Our target is a DUF3757 domain-containing protein from Pseudomonas.

Target sequence: MRSTITASLLITLMTIGNAYAASSACPAVSDIIQVKDEQEGGYEYFAPGPDKRVWVGSNPYAEEHHIETFEFTGGLYRDISSEGNKFVVSCDYEGEEFLAFTRLTLYSFNDWKPATHTLWKREVNKQALLNNKNAQHVETCTSKDQEKCVFEYSSLSAAPSKK

Starting minibinder: SEVEDRLKQIIIEFPEFKRYANEGDPESAEEIQFILNEILDLEDDIIEEGIEASELVKKVIESLKSDIIKEYKKYQ

Predicted structure:
């Protein structure tokens, strides 16, 4: 009895350190739903995200069949993409045809960090950061395997007001 | 190809910054100008390197450039 209690306490301390971190990956291609974009042309793309949030992307040059060959190609984290869009994860998908691609994006991943044993790399090249002058923390993950691009976060807050 | 890869990045980025600018983000007008410069640089590189772009690539470049210029003019 004493040995079991001692072992349980030690294990409990280790699991408490990890208990509040949520873990997620970019959505599987099979979870992506497309909707024709009557206003901008092409298609919008959606996938279920954590906490009933939704990954959203679009491609005004996409055709209906393009999704059939989509593969995941990598992820992007930005601490800010605009004044109202912080802690942003984007997931890239490419198909066999030139215009078969989309980027799915979801934001408000508080305390985002790469998971261990992944291919996330922090971008330190000043030239690569010029596309978003407000971003101070950018990471990229290049892989066709979503498990190589797993990330952790503490919570997913509601989107800030857009007005 | 490098041309197609560069064009894909513009197609991905332009709608994002167009939306941010329409929501009133002050730096997105500067990003629209950067994106305009990127597609103009792509056109110049095609000419300077003698690249034979496909008719589809040419049509997308013209359509996208037209849309970027239209958006850029809103913030002048």
């Amino acid at each position: 009895m004493r040995s079991t209690i001692t072992a349980s306490l030690l294990i409990t301390l280790m699991t408490i350190g990890n208990a509040y971190a949520a873990s997620s990956a970019c959505p599987a291609v099979s979870d992506i739903i497309q909707v024709k974009d009557e206003q901008e042309g092409g298609y919008e793309y959606f996938a279920p995200g954590p906490d009933k949030r939704v990954w959203v992307g679009s491609n005004p040059y996409a055709e209906e069949h393009h999704i059939e060959t989509f593969e995941f190609t990598g992820g992007l984290y930005r601490d800010i993409s605009s004044e109202g869009n912080k802690f942003v994860v984007s997931c890239d998908y490419e198909g066999e045809e030139f215009l078969a691609f989309t980027r799915l994006t979801l934001y408000s991943f508080n305390d985002w960090k790469p998971a261990t044993h992944t291919l996330w790399k922090r971008e330190v090249n000043k030239q690569a950061l010029l596309n978003n002058k407000n971003a101070q923390h950018v990471e990229t993950c290049t892989s066709k395997d979503q498990e190589k691009c797993v990330f952790e976060y503490s919570s997913l807050s509601a989107a800030p007001s857009k007005k | 190809s490098e041309v197609e890869d560069r064009l894909k990045q513009i197609i991905i980025e332009f709608p994002e910054f167009k939306r941010y600018a329409n929501e009133g983000d002050p730096e997105s007008a500067e990003e629209i100008q950067f994106i305009l410069n990127e597609i103009l640089d792509l056109e110049d590189d095609i000419i300077e390197e003698g690249i034979e772009a496909s008719e589809l690539v040419k049509k997308v470049i013209e359509s996208l450039k037209s849309d970027i210029i239209k958006e850029y003019k809103k913030y002048q």

Every structure and outcome here was computed rather than measured, by predicting each complex and scoring its interface.

The first candidate made the binder mutations K18Y+L56I, and predicted binding was essentially unchanged. In helix 1, K18 had formed a salt bridge with the target's E40, which the uncharged tyrosine only grazed. In helix 3, L56 had rested against the target's F98 and L99, while isoleucine reached just L99. These losses seemed tolerable together, but the starting design stayed in place.

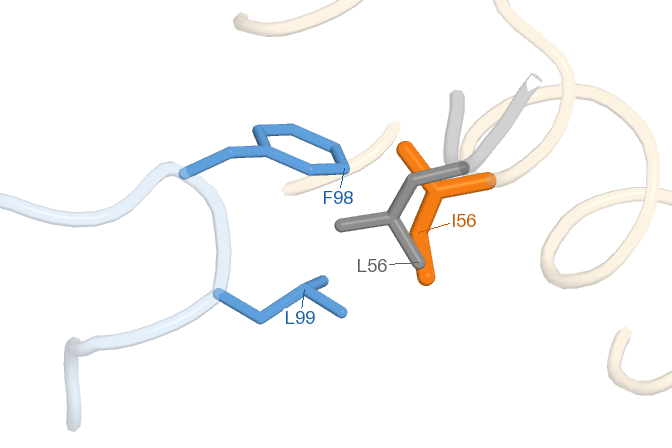
L56I beside the target's F98 and L99, with the old side chain in gray, the new one in orange and target residues in blue. Each close-up shows one of several predicted models, with close polar atoms joined by dashes; a bond that most other predictions lack is treated as absent in the text.

Next came K8Y+D25L, which was predicted to weaken binding greatly. K8, in helix 1, had lain against the target's F98 and F101, and the loop residue D25 had hydrogen-bonded to the backbone of the target's E83. Neither replacement found a lasting partner, and the binder adopted a different pose. Lysine's long hydrocarbon stem can make useful contact with aromatic rings, though we cannot separate its loss from that of D25.

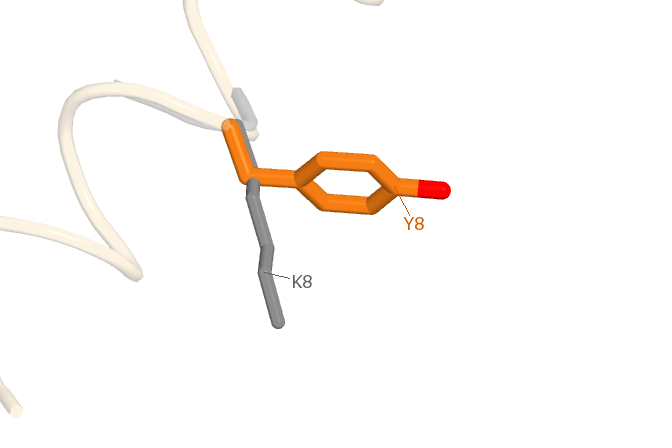
K8Y, with the old binder laid onto the new pose and no target residue near enough to draw.

For F34W+V60L, the predicted effect was negative. Position 34, in helix 2, had no stable target contact with either ring. V60, in helix 3, had touched the target's Y61 and L99, and leucine added F98, but the binder's L7 lost its own contact with F98. The longer side chain may have competed with a neighbor for that surface, although the tryptophan could also have contributed.

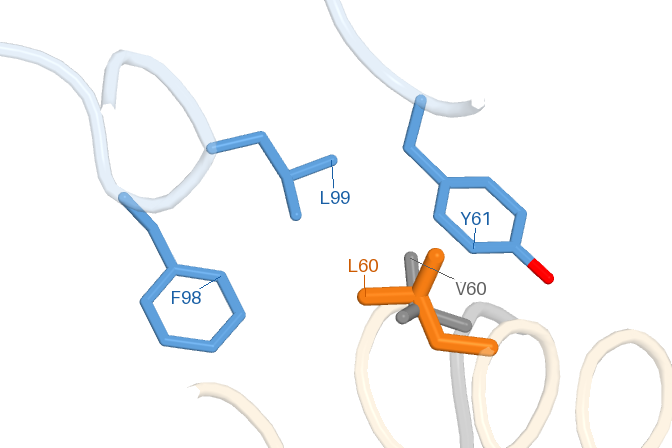
V60L among the target's Y61, F98 and L99.

L56F, on its own, was expected to hurt. Phenylalanine met the same target residues as leucine, F98 and L99. Around it, however, the binder's K8 came off F98, and its V60 came off the target's Y61 and L99. Since isoleucine had been tolerated here, a reasonable reading is that the bulky ring disturbed the fit of the surrounding hydrophobic patch.

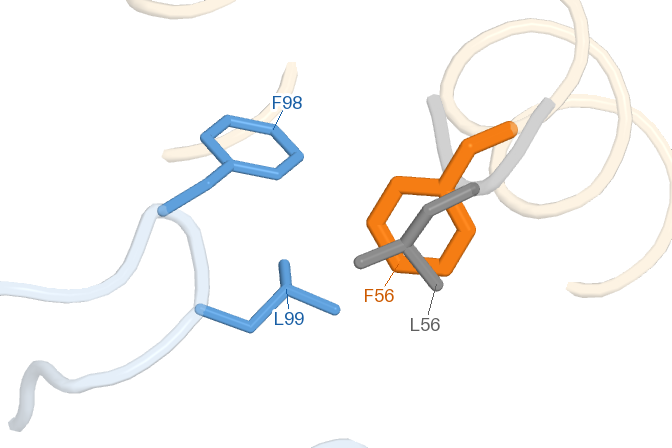
L56F next to the target's F98 and L99.

With E30D, the predicted effect was neutral. This helix 2 glutamate had only brushed the target's K133, and the shorter aspartate made no consistent contact. There was apparently little to lose by drawing that charge back.

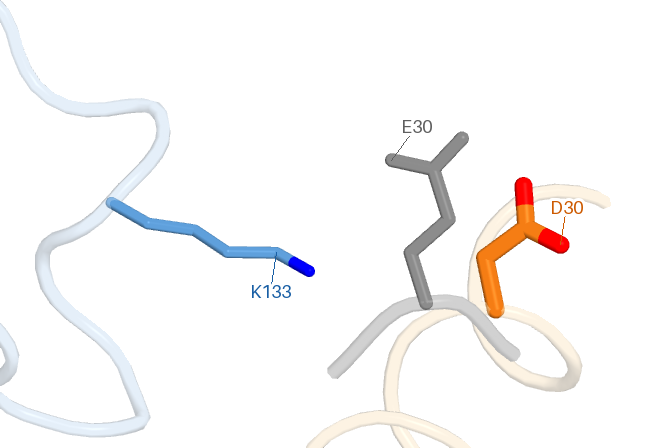
E30D and the target's K133.

The candidate E30T+L64V also came out level with the starting design by the score. Threonine gave up the faint contact with the target's K133. In helix 3, the backbone of L64 had hydrogen-bonded to the target's Y61, whereas valine leaned against that residue. The binder's S63 lost its hydrogen bond to Y61 as its D67 gained one, so the rearrangement may have been an even trade.

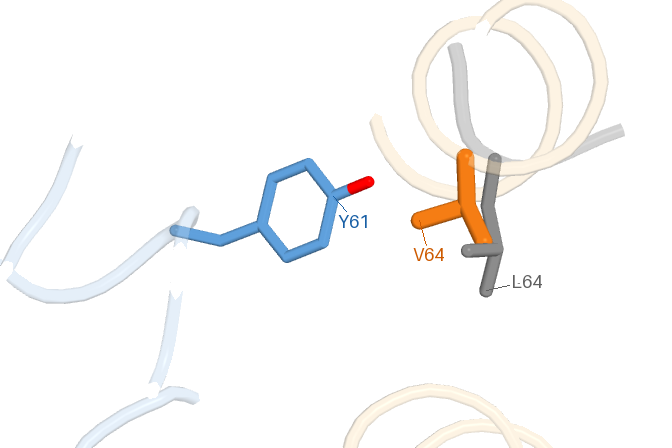
L64V beside the target's Y61.

Then E16D+Y20T changed two helix 1 residues, with little effect on predicted binding. The shorter aspartate lost E16's salt bridge to the target's R78. Y20 had hydrogen-bonded to the target's S81 and contacted S82 and N85, while threonine scarcely reached N85. Meanwhile, the binder's D25 and E27 made new hydrogen bonds to the target's S82 and E83, respectively, which perhaps compensated.

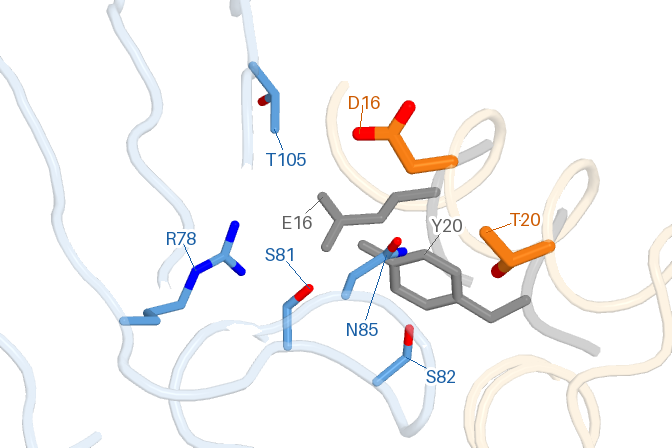
E16D+Y20T with the target's R78, S81, S82, N85 and T105.

P15T, also in helix 1, was predicted to strengthen binding. Proline had made no steady contact, but threonine settled against the target's P60. The binder's F17 also gained contact with the target's S81, and its D25 hydrogen-bonded to the target's S82 and the backbone of G84. Proline itself had reached P60 in some earlier candidates without benefit, so that contact may not be the whole explanation. Replacing proline also restores a backbone NH and eases a constraint on the helix, which may have let it seat better. This became the best design so far, and P15T was carried forward.

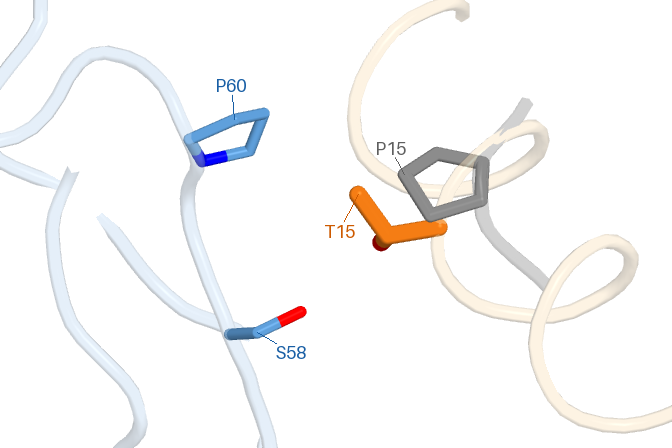
P15T near the target's S58 and P60.

On that background, Y20F+S63Q was expected neither to help nor to hurt. Without its hydroxyl, residue 20 lost the hydrogen bond to the target's S81, and the ring lay against N85, T105 and Y107. In helix 3, glutamine kept S63's contact with the target's Y61 but not its hydrogen bond. A new salt bridge from the binder's E16 to the target's R103 may have helped offset those losses. Neither mutation was kept.

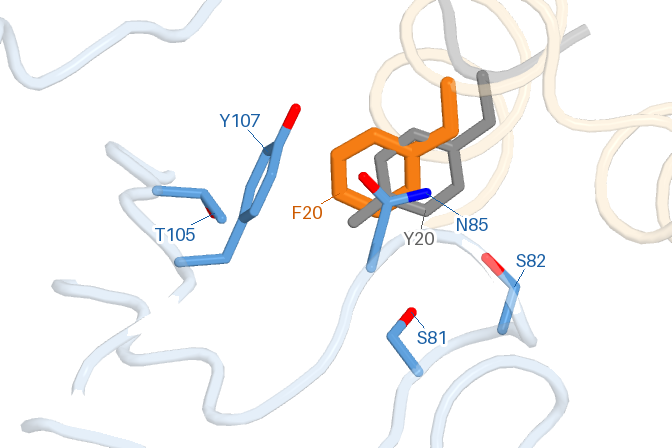
Y20F with the target's S81, S82, N85, T105 and Y107.

E55D left predicted binding about where it was. Neither acid engaged the target from this helix 3 position, and no other contacts changed, as you might expect for a conservative swap outside the interface.

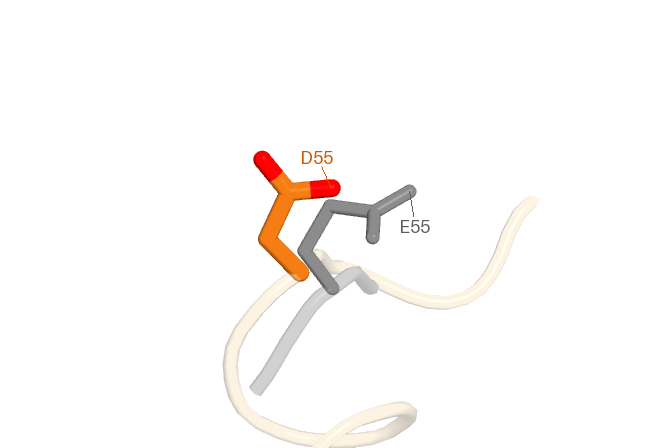
E55D, with no target residue close enough to show.

L7I+K8R, in helix 1, was likewise on a par with the best design so far by the score. Isoleucine preserved leucine's contact with the target's F98. Arginine, long and positive like lysine, stayed against the target's F98 and F101 and added a hydrogen bond to the F98 backbone. But the target's Y61 lost its contact with the binder's V60 and its hydrogen bond to S63, possibly canceling any gain.

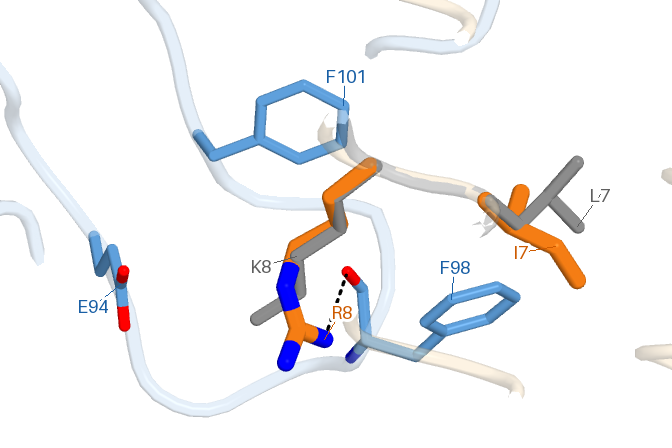
L7I+K8R beside the target's E94, F98 and F101.

The pair F34W+L64F was predicted to diminish binding. In the best design so far, F34 touched the target's K133, and tryptophan lost that contact. Phenylalanine at 64 remained against the target's Y61 but lacked leucine's backbone hydrogen bond, and Y61 again lost the binder's V60 contact and S63 hydrogen bond. Extra bulk may have fitted poorly at either site. F34W had now appeared in two inferior candidates, but never alone.

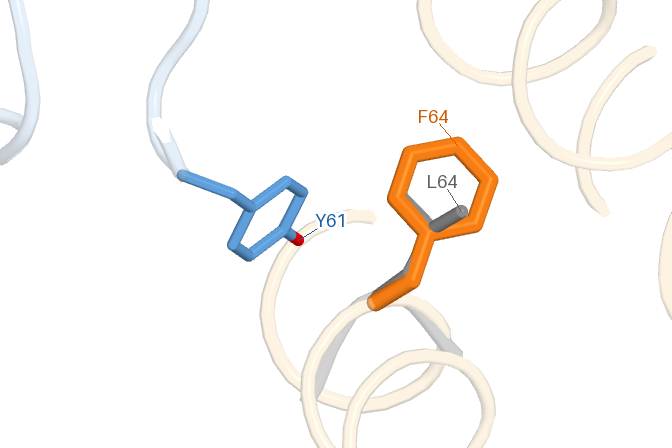
L64F next to the target's Y61.

For the single mutation I11M, the predicted effect was strongly negative. From helix 1, isoleucine had contacted the target's Y61 and F101. Methionine kept F101 but left Y61 for F98 and L99, and the binder's V60 lost Y61 too. Notice that staying hydrophobic was not enough. The compact, branched shape of isoleucine probably suited the space between those aromatic rings better than a long, flexible chain.

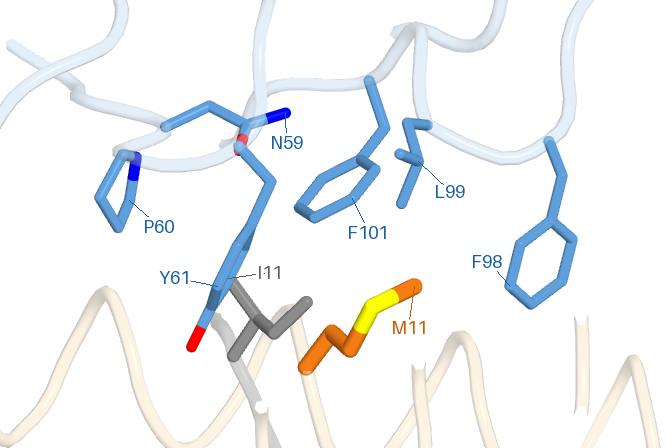
I11M among the target's N59, P60, Y61, F98, L99 and F101.

E16P+D25S was predicted to boost binding. In helix 1, proline gave up E16's salt bridge to the target's R78 and only skimmed E83 and Y107. In the binder's loop, serine lost D25's hydrogen bonds to the target's S82 and G84. Those local losses do not explain the gain, but the pose shifted, and the binder's R19 formed a salt bridge with the target's E44 and a backbone-to-backbone hydrogen bond with K163, despite approaching the positive K162. The benefit plausibly came from this repositioning, though neither mutation can take sole credit. Both joined P15T in the best design so far.

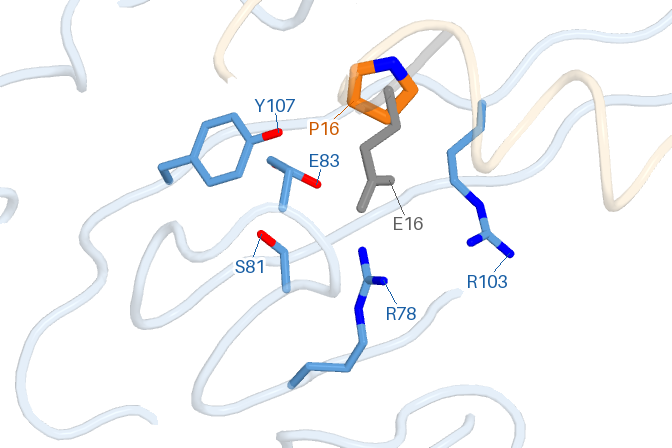
E16P with the target's R78, S81, E83, R103 and Y107.

Against that design, K18E+E31Y was far inferior by the score. Reversing the charge at 18 replaced the salt bridge to the target's E40 with one to R78. In helix 2, tyrosine still touched the target's S82 but lost E31's hydrogen bond to it and its salt bridge to K133. The pose moved again, separating the binder's T15 and R19 from the target's P60 and E44. The original charges may have helped hold the favored placement.

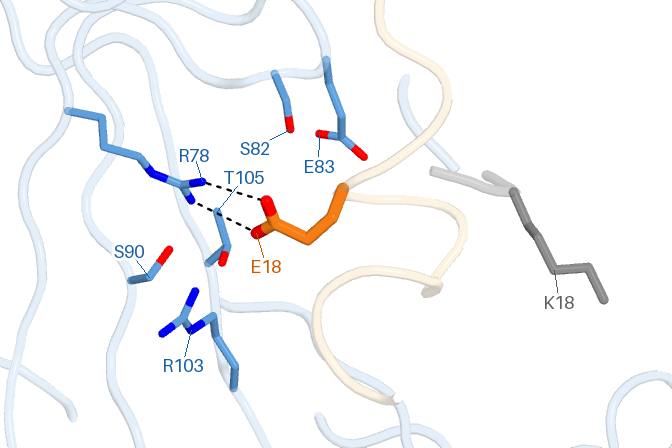
K18E, with the old binder laid onto the new pose, near the target's R78, S82, E83, S90, R103 and T105.

I11K+I12M was expected to hurt severely. In helix 1, I11 had sat against the target's Y61 and F101, and I12 against F101 and R103. The mutated binder could not be placed reliably, so there were no new contacts to interpret. Putting a charge into the hydrophobic site at 11 was a likely cause, given its sensitivity even to methionine, but I12M may have added to the damage.

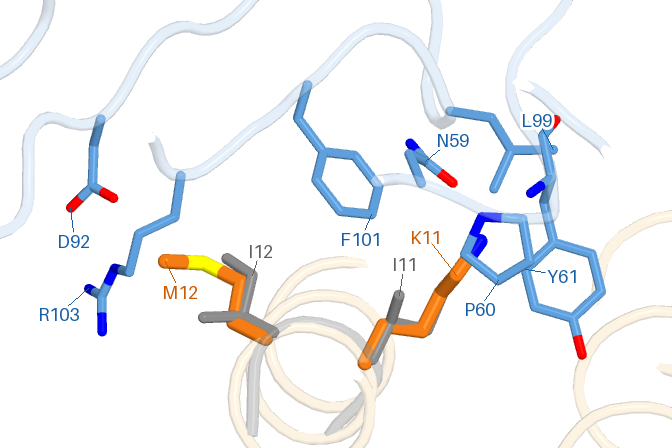
I11K+I12M laid onto the earlier design's pose, with target residues including Y61, L99, F101 and R103.

K8R, this time alone, made no appreciable difference to predicted binding. Arginine kept lysine's contact with the target's F101 but not F98. Elsewhere, the binder's E13 gained a salt bridge to the target's R103, while its E31 lost the one to K133. These exchanges seemed to balance, and lysine stayed.

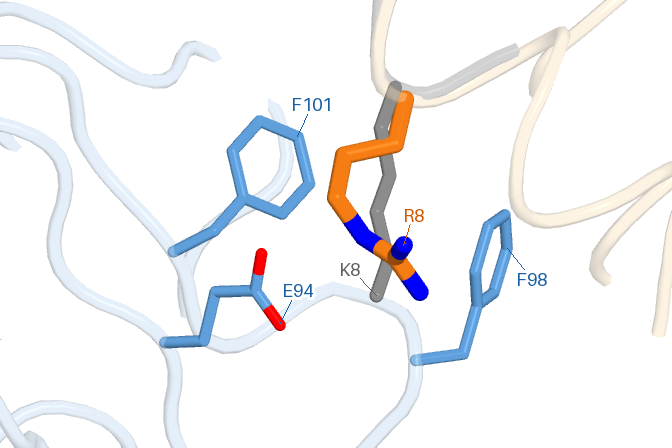
K8R beside the target's E94, F98 and F101.

Y20H was predicted to weaken binding. In the shifted pose, tyrosine nestled among the target's E83, Y107, P160, S161 and K162, and the smaller histidine held none of them consistently. The binder's R19 also lost its backbone hydrogen bond to the target's K163. Why had threonine and phenylalanine been tolerated here? They came with other mutations and before the shift, which suggests that Y20 became more important once it faced the target's C-terminal tail.

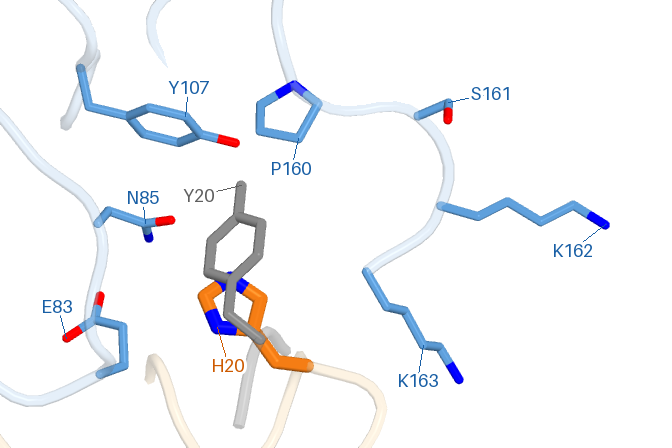
Y20H with the target's E83, N85, Y107, P160, S161, K162 and K163.

The best design overall was therefore P15T+E16P+D25S, far superior to the start by the score and with a confidently predicted interface.

Final sequence: SEVEDRLKQIIIEFTPFKRYANEGSPESAEEIQFILNEILDLEDDIIEEGIEASELVKKVIESLKSDIIKEYKKYQ

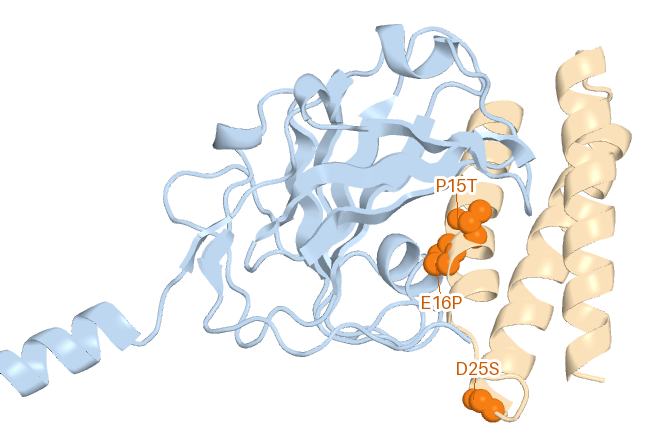
The whole final complex, with the target in pale blue, the binder in pale orange and the side chains of P15T+E16P+D25S as orange spheres.

So what does this target want? The predictions favor a closely fitted hydrophobic surface over its Y61, F98, L99 and F101, supplied by the binder's L7, I11, I12, L56, V57, V60 and L64. Isoleucine at 11 is the clearest preference, and 56 does better with leucine than with phenylalanine. Beside that patch, binder position 8 accepts either lysine or arginine, and S63 offers a hydroxyl to the target's Y61.

Further along, the predictions favor threonine over proline at binder position 15, and proline at 16 together with serine at 25. In the resulting pose, they favor tyrosine at 20 against the target's tail, and complementary charges, with the binder's K18, R19 and E31 facing the target's E40, E44 and K133. They argue against methionine at 11, a bulky ring at 56 and histidine at 20. On the less direct evidence of paired mutations, they also discourage a charge at 11, tyrosine at 8 or 31, an acid at 18 and larger side chains at 34, 60 or 64.